# Tracing substitutions in an antibody Fv against holo-[acyl-carrier-protein] synthase

The target is holo-[acyl-carrier-protein] synthase from an unclassified Hydrogenobaculum.

Target sequence: MLGIDIIKNIRIAKALERFGYHFLNRVYTEYEINLCKMNVECLSGRFAAKEASIKAFSFLSIRRFSFRDFEVVKSKNGIPELRIKDAYINDFLKAQKLKPFISISHEKEFSVAVCYITKEERIC

Starting Fv, with heavy (HC) and light (LC) chains each numbered sequentially: VH: QVQLVQSGAEVKETGESLNISCKVSGNSFLYRFTSWVRQMPGNGLEWMGRIIGQDSDTNYRPSFQGHVTISADKSTSTAYLQWRSLKASDTAMYYCARLTIALNPKGKPNPTFGIWGQGTMVTVSS VL: EIVMTQSPLTLPVTPGAPASISCRSSQSLYYDDGVNLLDWYLQKPGQSPQLLIYLASDRLSGVPDRFSGSGSGTDFTLKISRVEAEDVGVYYCMQNDESYDFGQGTRLEIK

Co-folded model of the target and the binder:
Amino acid sequence: MLGIDIIKNIRIAKALERFGYHFLNRVYTEYEINLCKMNVECLSGRFAAKEASIKAFSFLSIRRFSFRDFEVVKSKNGIPELRIKDAYINDFLKAQKLKPFISISHEKEFSVAVCYITKEERIC
Amino acid sequence: QVQLVQSGAEVKETGESLNISCKVSGNSFLYRFTSWVRQMPGNGLEWMGRIIGQDSDTNYRPSFQGHVTISADKSTSTAYLQWRSLKASDTAMYYCARLTIALNPKGKPNPTFGIWGQGTMVTVSS
Amino acid sequence: EIVMTQSPLTLPVTPGAPASISCRSSQSLYYDDGVNLLDWYLQKPGQSPQLLIYLASDRLSGVPDRFSGSGSGTDFTLKISRVEAEDVGVYYCMQNDESYDFGQGTRLEIK
């Protein structure tokens, strides 16, 4: 299950300044705001990752997802990782042995992200 | 560290044109708005409008629309505030300012004006 | 546009005494999840404005704990528990919801 999204960084910059708290609170968690601050590439990458995740998770046909269902955290190695905020969805993923992965890339004007949901490998 | 450095004080007469500047240090000018704030003598602060360097998209407080022009030069990372014909009522201190995320270890983060230029005093005599 | 009304406009205070500044907005600044979009700034003589309090009550890191903000909806208060000489200047409230409307300012003076 695969989702992809690309966004112009300028659109995030404008939304941030135009709508302030309302934009940030609608899309990002406190963790993500503290991590990115006003860094537009950081915010844009996470926006794209959440959009890609919404698209990928739509294949599960459970419900509609929103930005706040997802949180993009930094792992101990500094790599972006997707966290699911909903306990029911986490339980569903465990039961189905599914694991989501994300990747984010930036190029000047754009941020692009993918979300890939695949079967978790067995470890014996 | 981002700094906003404004042009020097101006003494002008009514009817003259004026262009004051705000130079943004660092590489953040393109994707960040720069705001202008007016402070008339004996009066408070008043947000005038803002511009983003990437495409010069500009927003004005309605009371300033058509009275001043806000522009940007992305090659020099500089925002401008311009008058075609000054009035005595344009006598004021003018600041450029920018949103930052306010920090409190136990509070919620939120954007607020955390970075200000040093101000440009404009005096217009009749 | 939200009208922000401060009182008093001038506040003479004896050193070491408490001070209280009121800010009233023409419409509610209270939003979902208990947030009030109201900030307090201090402009010291000859300086640019500086942030003290945001979201009505959150003190910016590095601001002395003698400063506190309170209030919700349309009525907000900035308090200084013990005024010091360095606190002299003009205090502004500002609504921080899509546009930016400042109060008229309160000039704090030492008697």
């Amino acid at each position: 299950m695969l989702g992809i999204d690309i966004i112009k960084n300028i659109r995030i910059a404008k939304a941030l300044e135009r709508f302030g708290y309302h934009f940030l609170n609608r899309v990002y968690t406190e963790y993500e705001i503290n991590l990115c601050k006003m860094n537009v590439e950081c915010l844009s990458g996470r926006f794209a990752a959440k959009e890609a995740s919404i698209k990928a998770f739509s294949f599960l046909s459970i419900r509609r997802f929103s930005f706040r269902d997802f949180e993009v955290v930094k792992s101990k190695n500094g790599i972006p990782e997707l966290r699911i905020k909903d306990a029911y969805i986490n339980d569903f993923l465990k039961a189905q042995k599914l694991k989501p992965f994300i990747s984010i890339s930036h190029e000047k004007e754009f941020s692009v992200a993918v979300c890939y949901i695949t079967k978790e490998e067995r470890i014996c | 560290q981002v700094q906003l450095v404004q042009s020097g004080a101006e003494v002008k007469e009514t009817g003259e044109s004026l262009n004051i500047s705000c130079k943004v240090s660092g590489n953040s000018f393109l994707y960040r708005f720069t705001s202008w704030v007016r402070q008339m003598p004996g009066n408070g602060l008043e947000w005038m409008g803002r511009i983003i360097g990437q495409d010069s998209d500009t927003n004005y407080r309605p009371s300033f629309q058509g009275h001043v022009t806000i522009s940007a030069d992305k090659s020099t990372s500089t925002a401008y505030l311009q008058w075609r014909s000054l009035k005595a009522s344009d006598t004021a201190m003018y600041y450029c300012a920018r949103l930052t995320i306010a920090l409190n270890p136990k509070g919620k983060p939120n954007p607020t004006f955390g970075i200000w230029g040093q101000g440009t005093m404009v005096t217009v005599s009749s | 546009e939200i009208v922000m009304t401060q009182s008093p406009l001038t506040l003479p205070v004896t050193p070491g005494a408490p001070a209280s500044i009121s800010c009233r907005s023409s419409q509610s600044l209270y939003y979902d999840d208990g947030v009030n979009l109201l900030d307090w700034y201090l402009q010291k003589p000859g300086q640019s404005p500086q942030l003290l309090i945001y979201l009505a009550s959150d003190r910016l890191s590095g601001v002395p704990d003698r400063f506190s903000g309170s209030g919700s909806g349309t009525d907000f208060t900035l308090k200084i528990s013990r005024v010091e000489a360095e606190d002299v200047g003009v205090y502004y409230c500002m609504q921080n919801d899509e546009s930016y409307d400042f109060g008229q300012g309160t000039r704090l003076e030492i008697k």

All structures and binding effects here are model predictions, and experiments might show something different.

## Candidate 1

The predicted binding call for HC Tyr31→Asn, HC Arg50→Ser, HC Asn110→Trp and LC Val35→Met is a large loss.

In the parent sequence, HC Tyr31 lies against target Asn9, Ile10 and Val40 and hydrogen-bonds to the target Lys108 backbone. HC Arg50 bonds to the target Glu17 backbone, while HC Asn110 and LC Val35 touch target Tyr21. Shortening the first two may strip away these contacts, and enlarging the others may crowd the tyrosine, but the candidate has no reliable pose to confirm this.

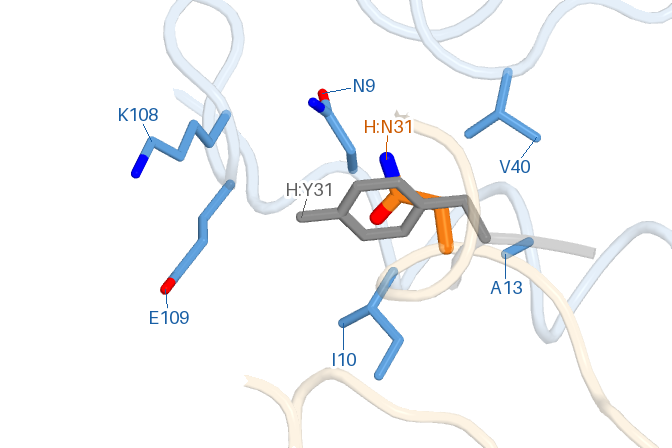
HC Tyr31→Asn near target Asn9, Ile10, Val40 and Lys108, with the old side chain gray, the new one orange and target residues blue. Only one of the repeated predictions is pictured each time, with dashes for its possible hydrogen bonds; the text follows the consensus of the predictions, so the two can differ.

## Candidate 2

Compared with the parent sequence, the binder carrying HC Arg32→Gly, HC Arg50→Ile, HC Asn110→Asp and LC Asp33→Asn shows a large loss of predicted affinity.

HC Arg32 originally rests on target Met38, and LC Asp33 hydrogen-bonds to target Tyr21. Glycine removes the former side chain, asparagine neutralizes the latter, and isoleucine cannot reproduce the HC Arg50 side-chain bond. The model cannot place this binder with confidence, so the cause stays open.

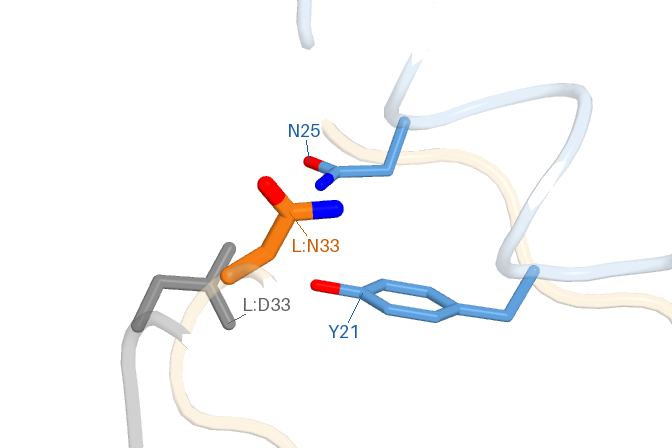
LC Asp33→Asn, laid onto the parent's pose, beside target Tyr21 and Asn25.

## Candidate 3

A first look at LC Asp33→Ser: it seems to hurt predicted binding.

Aspartate in this CDR-L1 position both touches target Tyr21 and hydrogen-bonds to it. Serine only grazes the residue, probably because it is too short to reach. Contacts gained elsewhere, including a salt bridge from HC Arg50 to target Glu17, do not compensate.

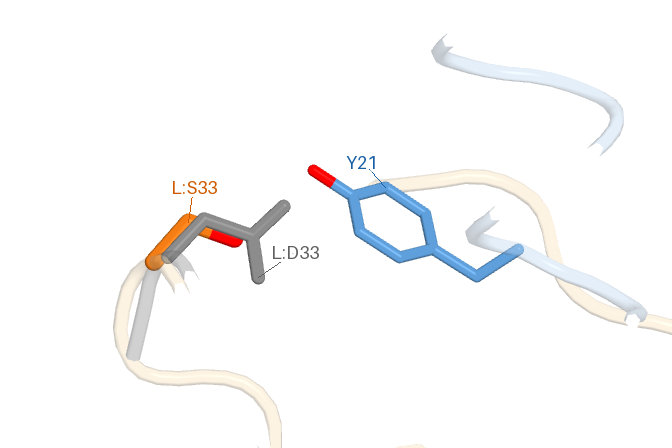
LC Asp33→Ser beside target Tyr21, with the parent laid onto the new pose.

## Candidate 4

The binder bearing LC Asp33→Trp is predicted to engage the target far less tightly than the parent sequence does.

Tryptophan covers target Tyr21 and His22 but lacks the aspartate's hydrogen bond. LC Tyr31 also loses target His22, and HC Ile101 loses target Ile33. The bulky ring may be disturbing its neighbors as well as sacrificing a polar contact.

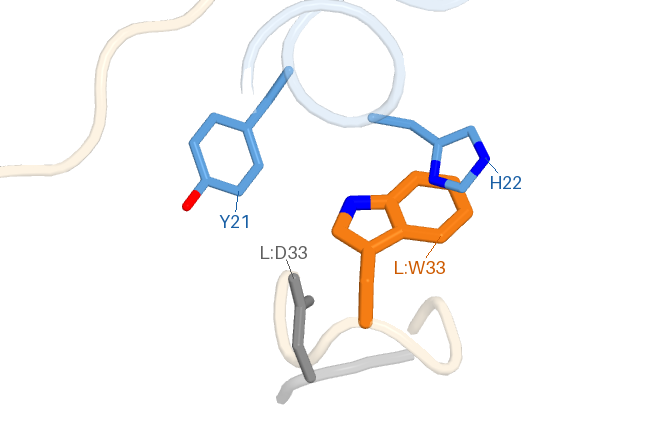
LC Asp33→Trp beside target Tyr21 and His22, with the parent laid onto the new pose.

## Candidate 5

After HC Tyr31→Gln, HC Pro109→Asp, HC Pro111→Phe and LC Leu37→His, the computed affinity is much lower.

In the parent sequence, CDR-H3 Pro109 meets target Glu30 and Ile33, HC Pro111 meets target Gly20 and Leu24, and LC Leu37 meets target Tyr21. Aspartate could be repelled by target Glu30, and glutamine gives up the HC Tyr31 ring. Without a dependable pose, these remain guesses.

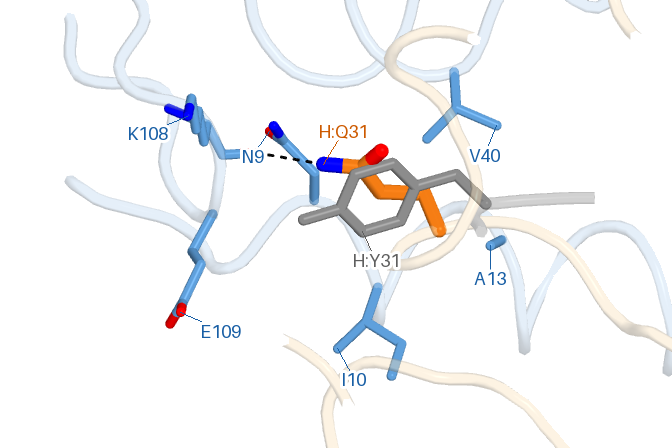
HC Tyr31→Gln near target Asn9, Ile10, Ala13 and Val40.

## Candidate 6

Together, HC Asp57→His, HC Ile101→Glu and LC Tyr31→Leu are expected to weaken binding.

HC His57 replaces a salt bridge to target Lys14 with a hydrogen bond. HC Ile101 spans target Ile33, Lys37 and Met38, whereas glutamate keeps only Met38. LC Leu31 touches target Phe19 instead of His22. The lost charge pair and the carboxylate on a largely greasy patch are both plausible causes.

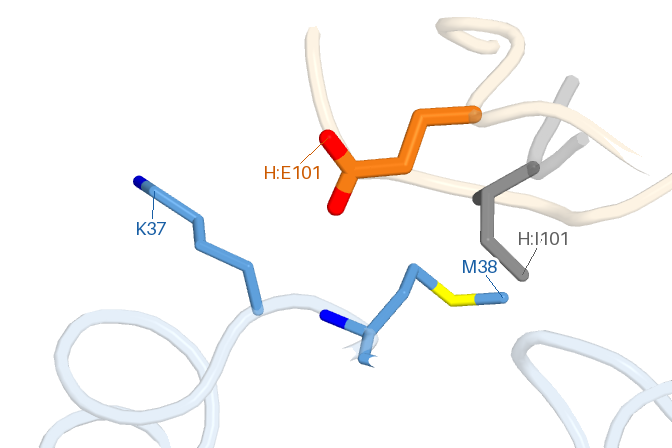
HC Ile101→Glu near target Lys37 and Met38, with the parent laid onto the new pose.

## Candidate 7

For LC Asp33→Ile, the modelled binding call is a loss.

Isoleucine contacts target Tyr21 and His22, but its side chain cannot hydrogen-bond, and HC Ile101 again leaves target Ile33. Small polar, aromatic and aliphatic replacements have each fared worse here. All lack the bond to target Tyr21, suggesting that it matters more than added contact area.

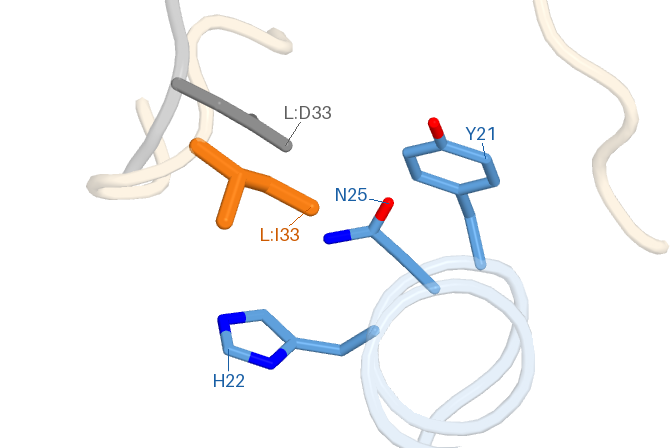
LC Asp33→Ile near target Tyr21, His22 and Asn25, with the parent laid onto the new pose.

## Candidate 8

Relative to the parent sequence, the binder carrying HC Leu30→Asn, LC Tyr31→Pro and LC Tyr100→Trp shows essentially no change in predicted affinity.

HC Asn30 gives up a faint touch on target Ile10, and LC Trp100 brushes target Glu17 just as tyrosine does. LC Pro31 drops the contact with target His22, which therefore looks dispensable, although the substitutions could offset one another.

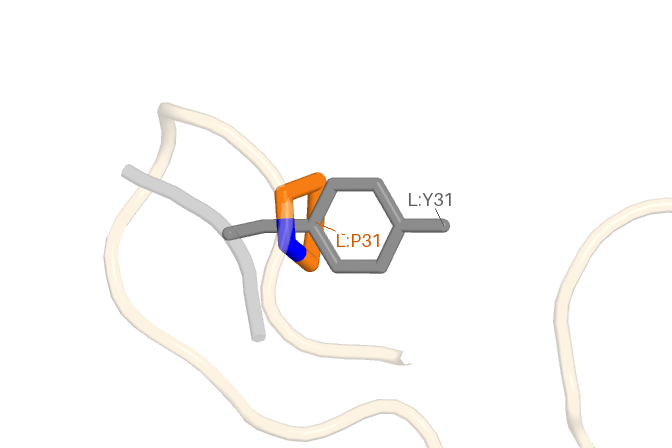
LC Tyr31→Pro, with the parent laid onto the new pose and no target residue close enough to draw.

## Candidate 9

At a glance, HC Arg50→Lys, HC Ile52→Ala and HC Ile101→Val seem to hurt modelled binding badly.

Lysine keeps the charge but not the geometry of the arginine that bonds to the target Glu17 backbone. Alanine trims the side chain resting on target Ile10, and valine trims the one on target Ile33, Lys37 and Met38. Modest losses may add up, though no trustworthy pose emerges to show it.

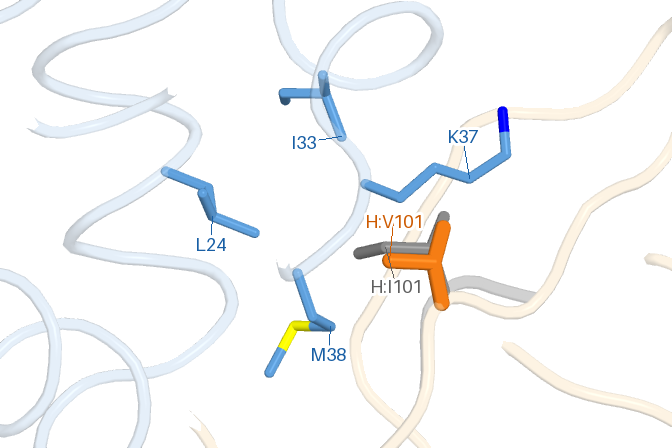
HC Ile101→Val, laid onto the parent's pose, near target Leu24, Ile33, Lys37 and Met38.

## Candidate 10

The binder bearing LC Tyr31→Phe is predicted to engage the target about as tightly as the parent sequence does.

Phenylalanine keeps target His22 and adds target Tyr21, while HC Pro111 slips off target Gly20. The tyrosine hydroxyl apparently contributes little. The parent sequence is still the starting design.

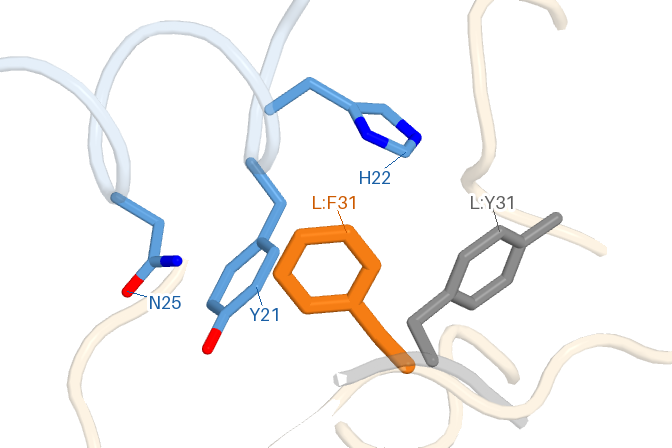
LC Tyr31→Phe near target Tyr21, His22 and Asn25.

## Candidate 11

After HC Lys106→Gln, the predicted affinity is higher, and this candidate becomes the parent sequence.

Neither residue at this CDR-H3 position contacts the target steadily. Elsewhere, HC Ile52 gains target Lys14 and LC Glu98 gains target Phe19, while HC Tyr31 loses its bond to the target Lys108 backbone. Direct contacts do not explain the gain, which may reflect altered loop shape or charge.

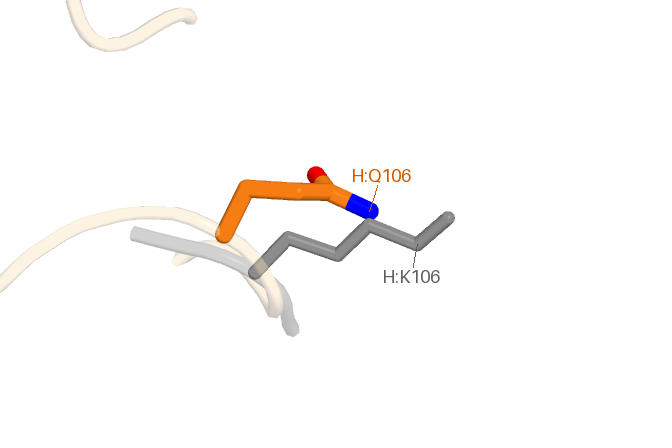
HC Lys106→Gln, with no target residue close enough to draw.

## Candidate 12

The combination of HC Tyr31→Trp, HC Phe33→Leu, HC Ile52→Met and HC Leu99→Ile is expected to weaken binding sharply.

In the parent sequence, these residues line the helical stretch from target Asn9 to Glu17. HC Phe33 lies on target Lys14 and Glu17, HC Ile52 on target Ile10 and Lys14, and HC Leu99 on target Glu17. The substitutions preserve hydrophobic character, so shape may be what counts, but the binder's placement is too uncertain to tell.

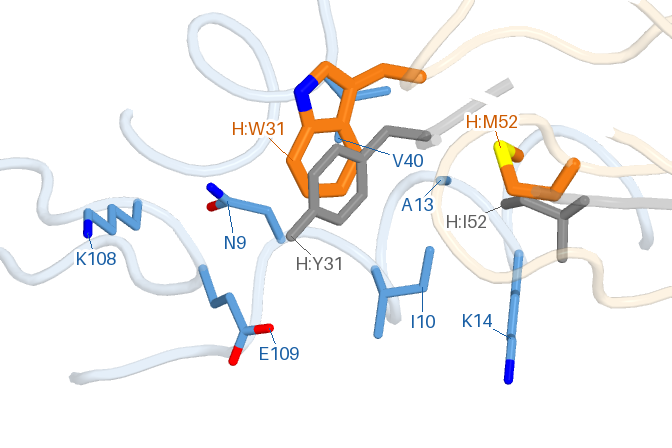
HC Tyr31→Trp and HC Ile52→Met near target Asn9, Ile10, Ala13, Lys14 and Val40.

## Candidate 13

The computed binding call for HC Leu30→Gly, HC Asp55→Asn, HC Asp57→Tyr and LC Tyr100→Val is a large loss.

Both CDR-H2 aspartates form salt bridges with target Lys14 in the parent sequence. HC Asn55 merely skims target Ile10, while HC Tyr57 touches target Ile10 and hydrogen-bonds to Lys14. The other substitutions remove only marginal contacts. The pose shifts, and HC Arg32 and Phe33 lose polar links to target Glu17. As in candidate 6, a neutral hydrogen bond seems a poor replacement for a charge pair.

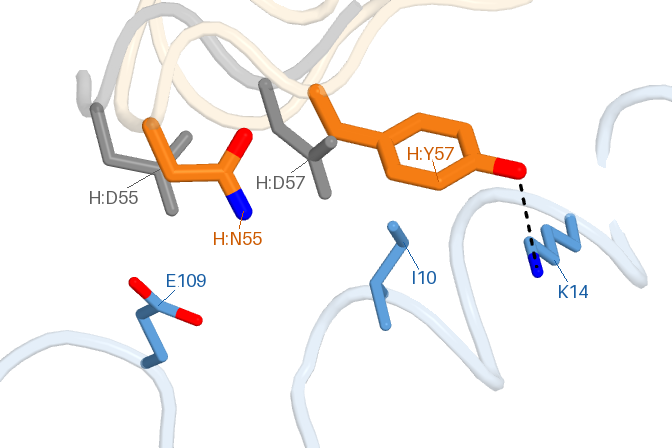
HC Asp57→Tyr and HC Asp55→Asn near target Ile10, Lys14 and Glu109, with the parent laid onto the new pose.

## Candidate 14

Against the parent sequence, the binder carrying HC Gln54→Ala, HC Pro109→Ala and LC Tyr31→Thr shows a gain in predicted affinity. All three substitutions carry forward.

HC Ala54 keeps target Ile10, and LC Thr31 only lightly touches target Tyr21 and His22. HC Ala109 retains target Ile33, trades target Glu30 for Leu24, and forms a backbone hydrogen bond to target Asn25. Unlike proline, alanine has a backbone NH to donate, which may help, although this substitution is not tested alone. HC Arg50 also takes over the target Glu17 salt bridge from HC Arg32.

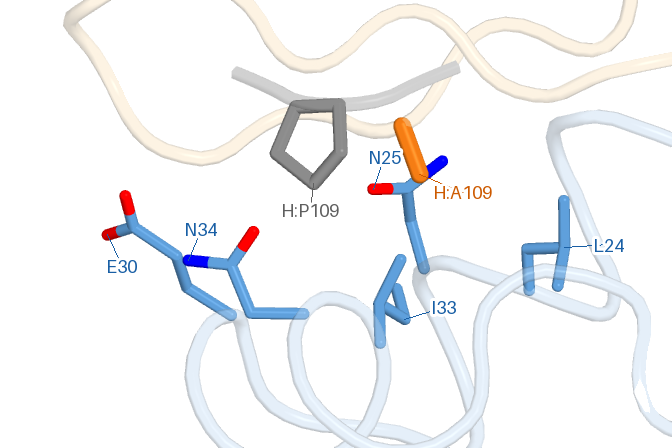
HC Pro109→Ala near target Leu24, Asn25, Glu30 and Ile33.

## Candidate 15

On a quick pass, HC Phe33→Leu, HC Leu103→Val, HC Gly107→Ser and LC Leu37→Gly seem to hurt predicted binding severely.

In the parent sequence, HC Leu103 covers target Glu30, Ile33 and Asn34, HC Gly107 sits at the edge of target Asn25 and Glu30, and LC Leu37 supports target Tyr21 and His22. Shrinking both leucines and removing the HC Phe33 ring from target Lys14 and Glu17 could leave gaps. The model offers no convincing pose to check this.

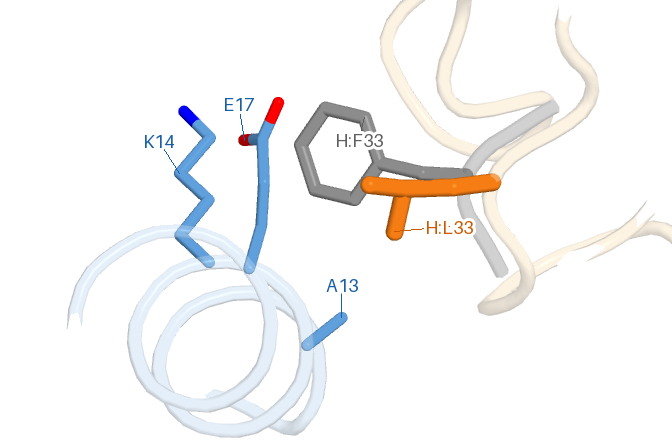
HC Phe33→Leu near target Ala13, Lys14 and Glu17.

## Candidate 16

The binder bearing HC Asp57→Glu, HC Ile101→Leu, HC Lys108→Tyr and HC Pro111→Leu is predicted to engage the target more tightly than the parent sequence does. All four substitutions are kept.

HC Glu57 preserves the salt bridge to target Lys14. HC Leu101 keeps target Ile33 and Met38, exchanging Leu24 for Lys37. HC Tyr108 holds target Tyr21 and adds Asn25. HC Leu111 leaves target Gly20 and Tyr21 to span Glu17, Leu24 and Met38, while the target Glu17 salt bridge returns to HC Arg32. Fuller nonpolar packing with the charge pair intact may explain the gain, but no single substitution can claim it.

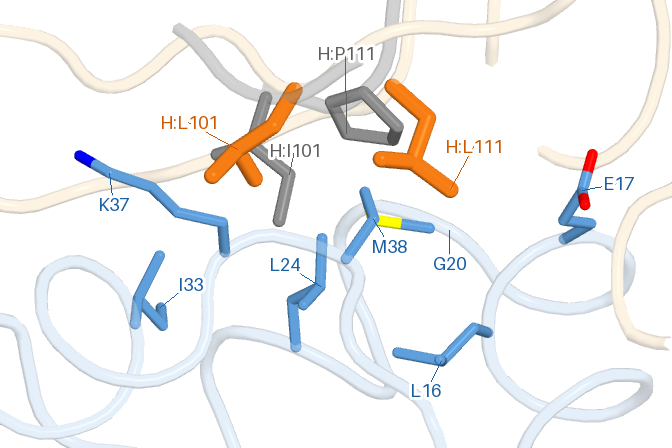
HC Ile101→Leu and HC Pro111→Leu near target Glu17, Leu24, Ile33, Lys37 and Met38.

## The resulting design

Candidate 16 is the best overall, combining its substitutions with those of candidates 11 and 14. It is predicted to bind far better than the starting design, with a confidently modelled interface.

Final sequence: VH: QVQLVQSGAEVKETGESLNISCKVSGNSFLYRFTSWVRQMPGNGLEWMGRIIGADSETNYRPSFQGHVTISADKSTSTAYLQWRSLKASDTAMYYCARLTLALNPQGYANLTFGIWGQGTMVTVSS VL: EIVMTQSPLTLPVTPGAPASISCRSSQSLYTDDGVNLLDWYLQKPGQSPQLLIYLASDRLSGVPDRFSGSGSGTDFTLKISRVEAEDVGVYYCMQNDESYDFGQGTRLEIK

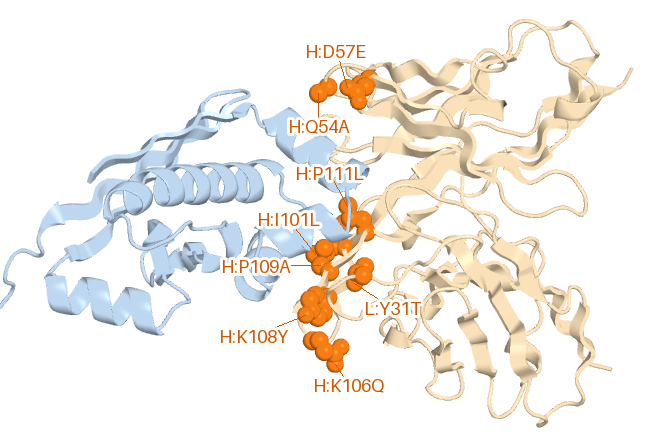
The whole final complex, with the target pale blue, the binder pale orange and side chains that differ from the start as orange spheres.

## What the predictions favor against this target

The clearest preference is for aspartate at LC 33, hydrogen-bonded to target Tyr21. Serine, isoleucine and tryptophan each lower predicted affinity on their own. HC Tyr108, HC Asn110, LC Val35 and LC Leu37 surround the same tyrosine, while LC Asp97 bonds to neighboring target His22. LC 31 appears tolerant.

The remaining preferences rest mostly on grouped substitutions and are less certain. Target Lys14 favors acidic partners at HC 55 and 57. The mostly hydrophobic patch of target Leu24, Ile33 and Met38 suits leucines at HC 101 and 111, with alanine at HC 109 offering its backbone to target Asn25. Neutral glutamine is favored over lysine at HC 106, a single substitution whose benefit remains unexplained.

Along the helix bearing target Ile10 and Glu17, the predictions favor keeping the rings of HC Tyr31 and Phe33 and the arginines at HC 32 and 50. Every candidate altering one of these loses its reliable pose, though always alongside other substitutions. The predictions argue against neutralizing the partners of target Lys14, placing acids beside the hydrophobic patch, or trading the hydrogen bond to target Tyr21 for bulk.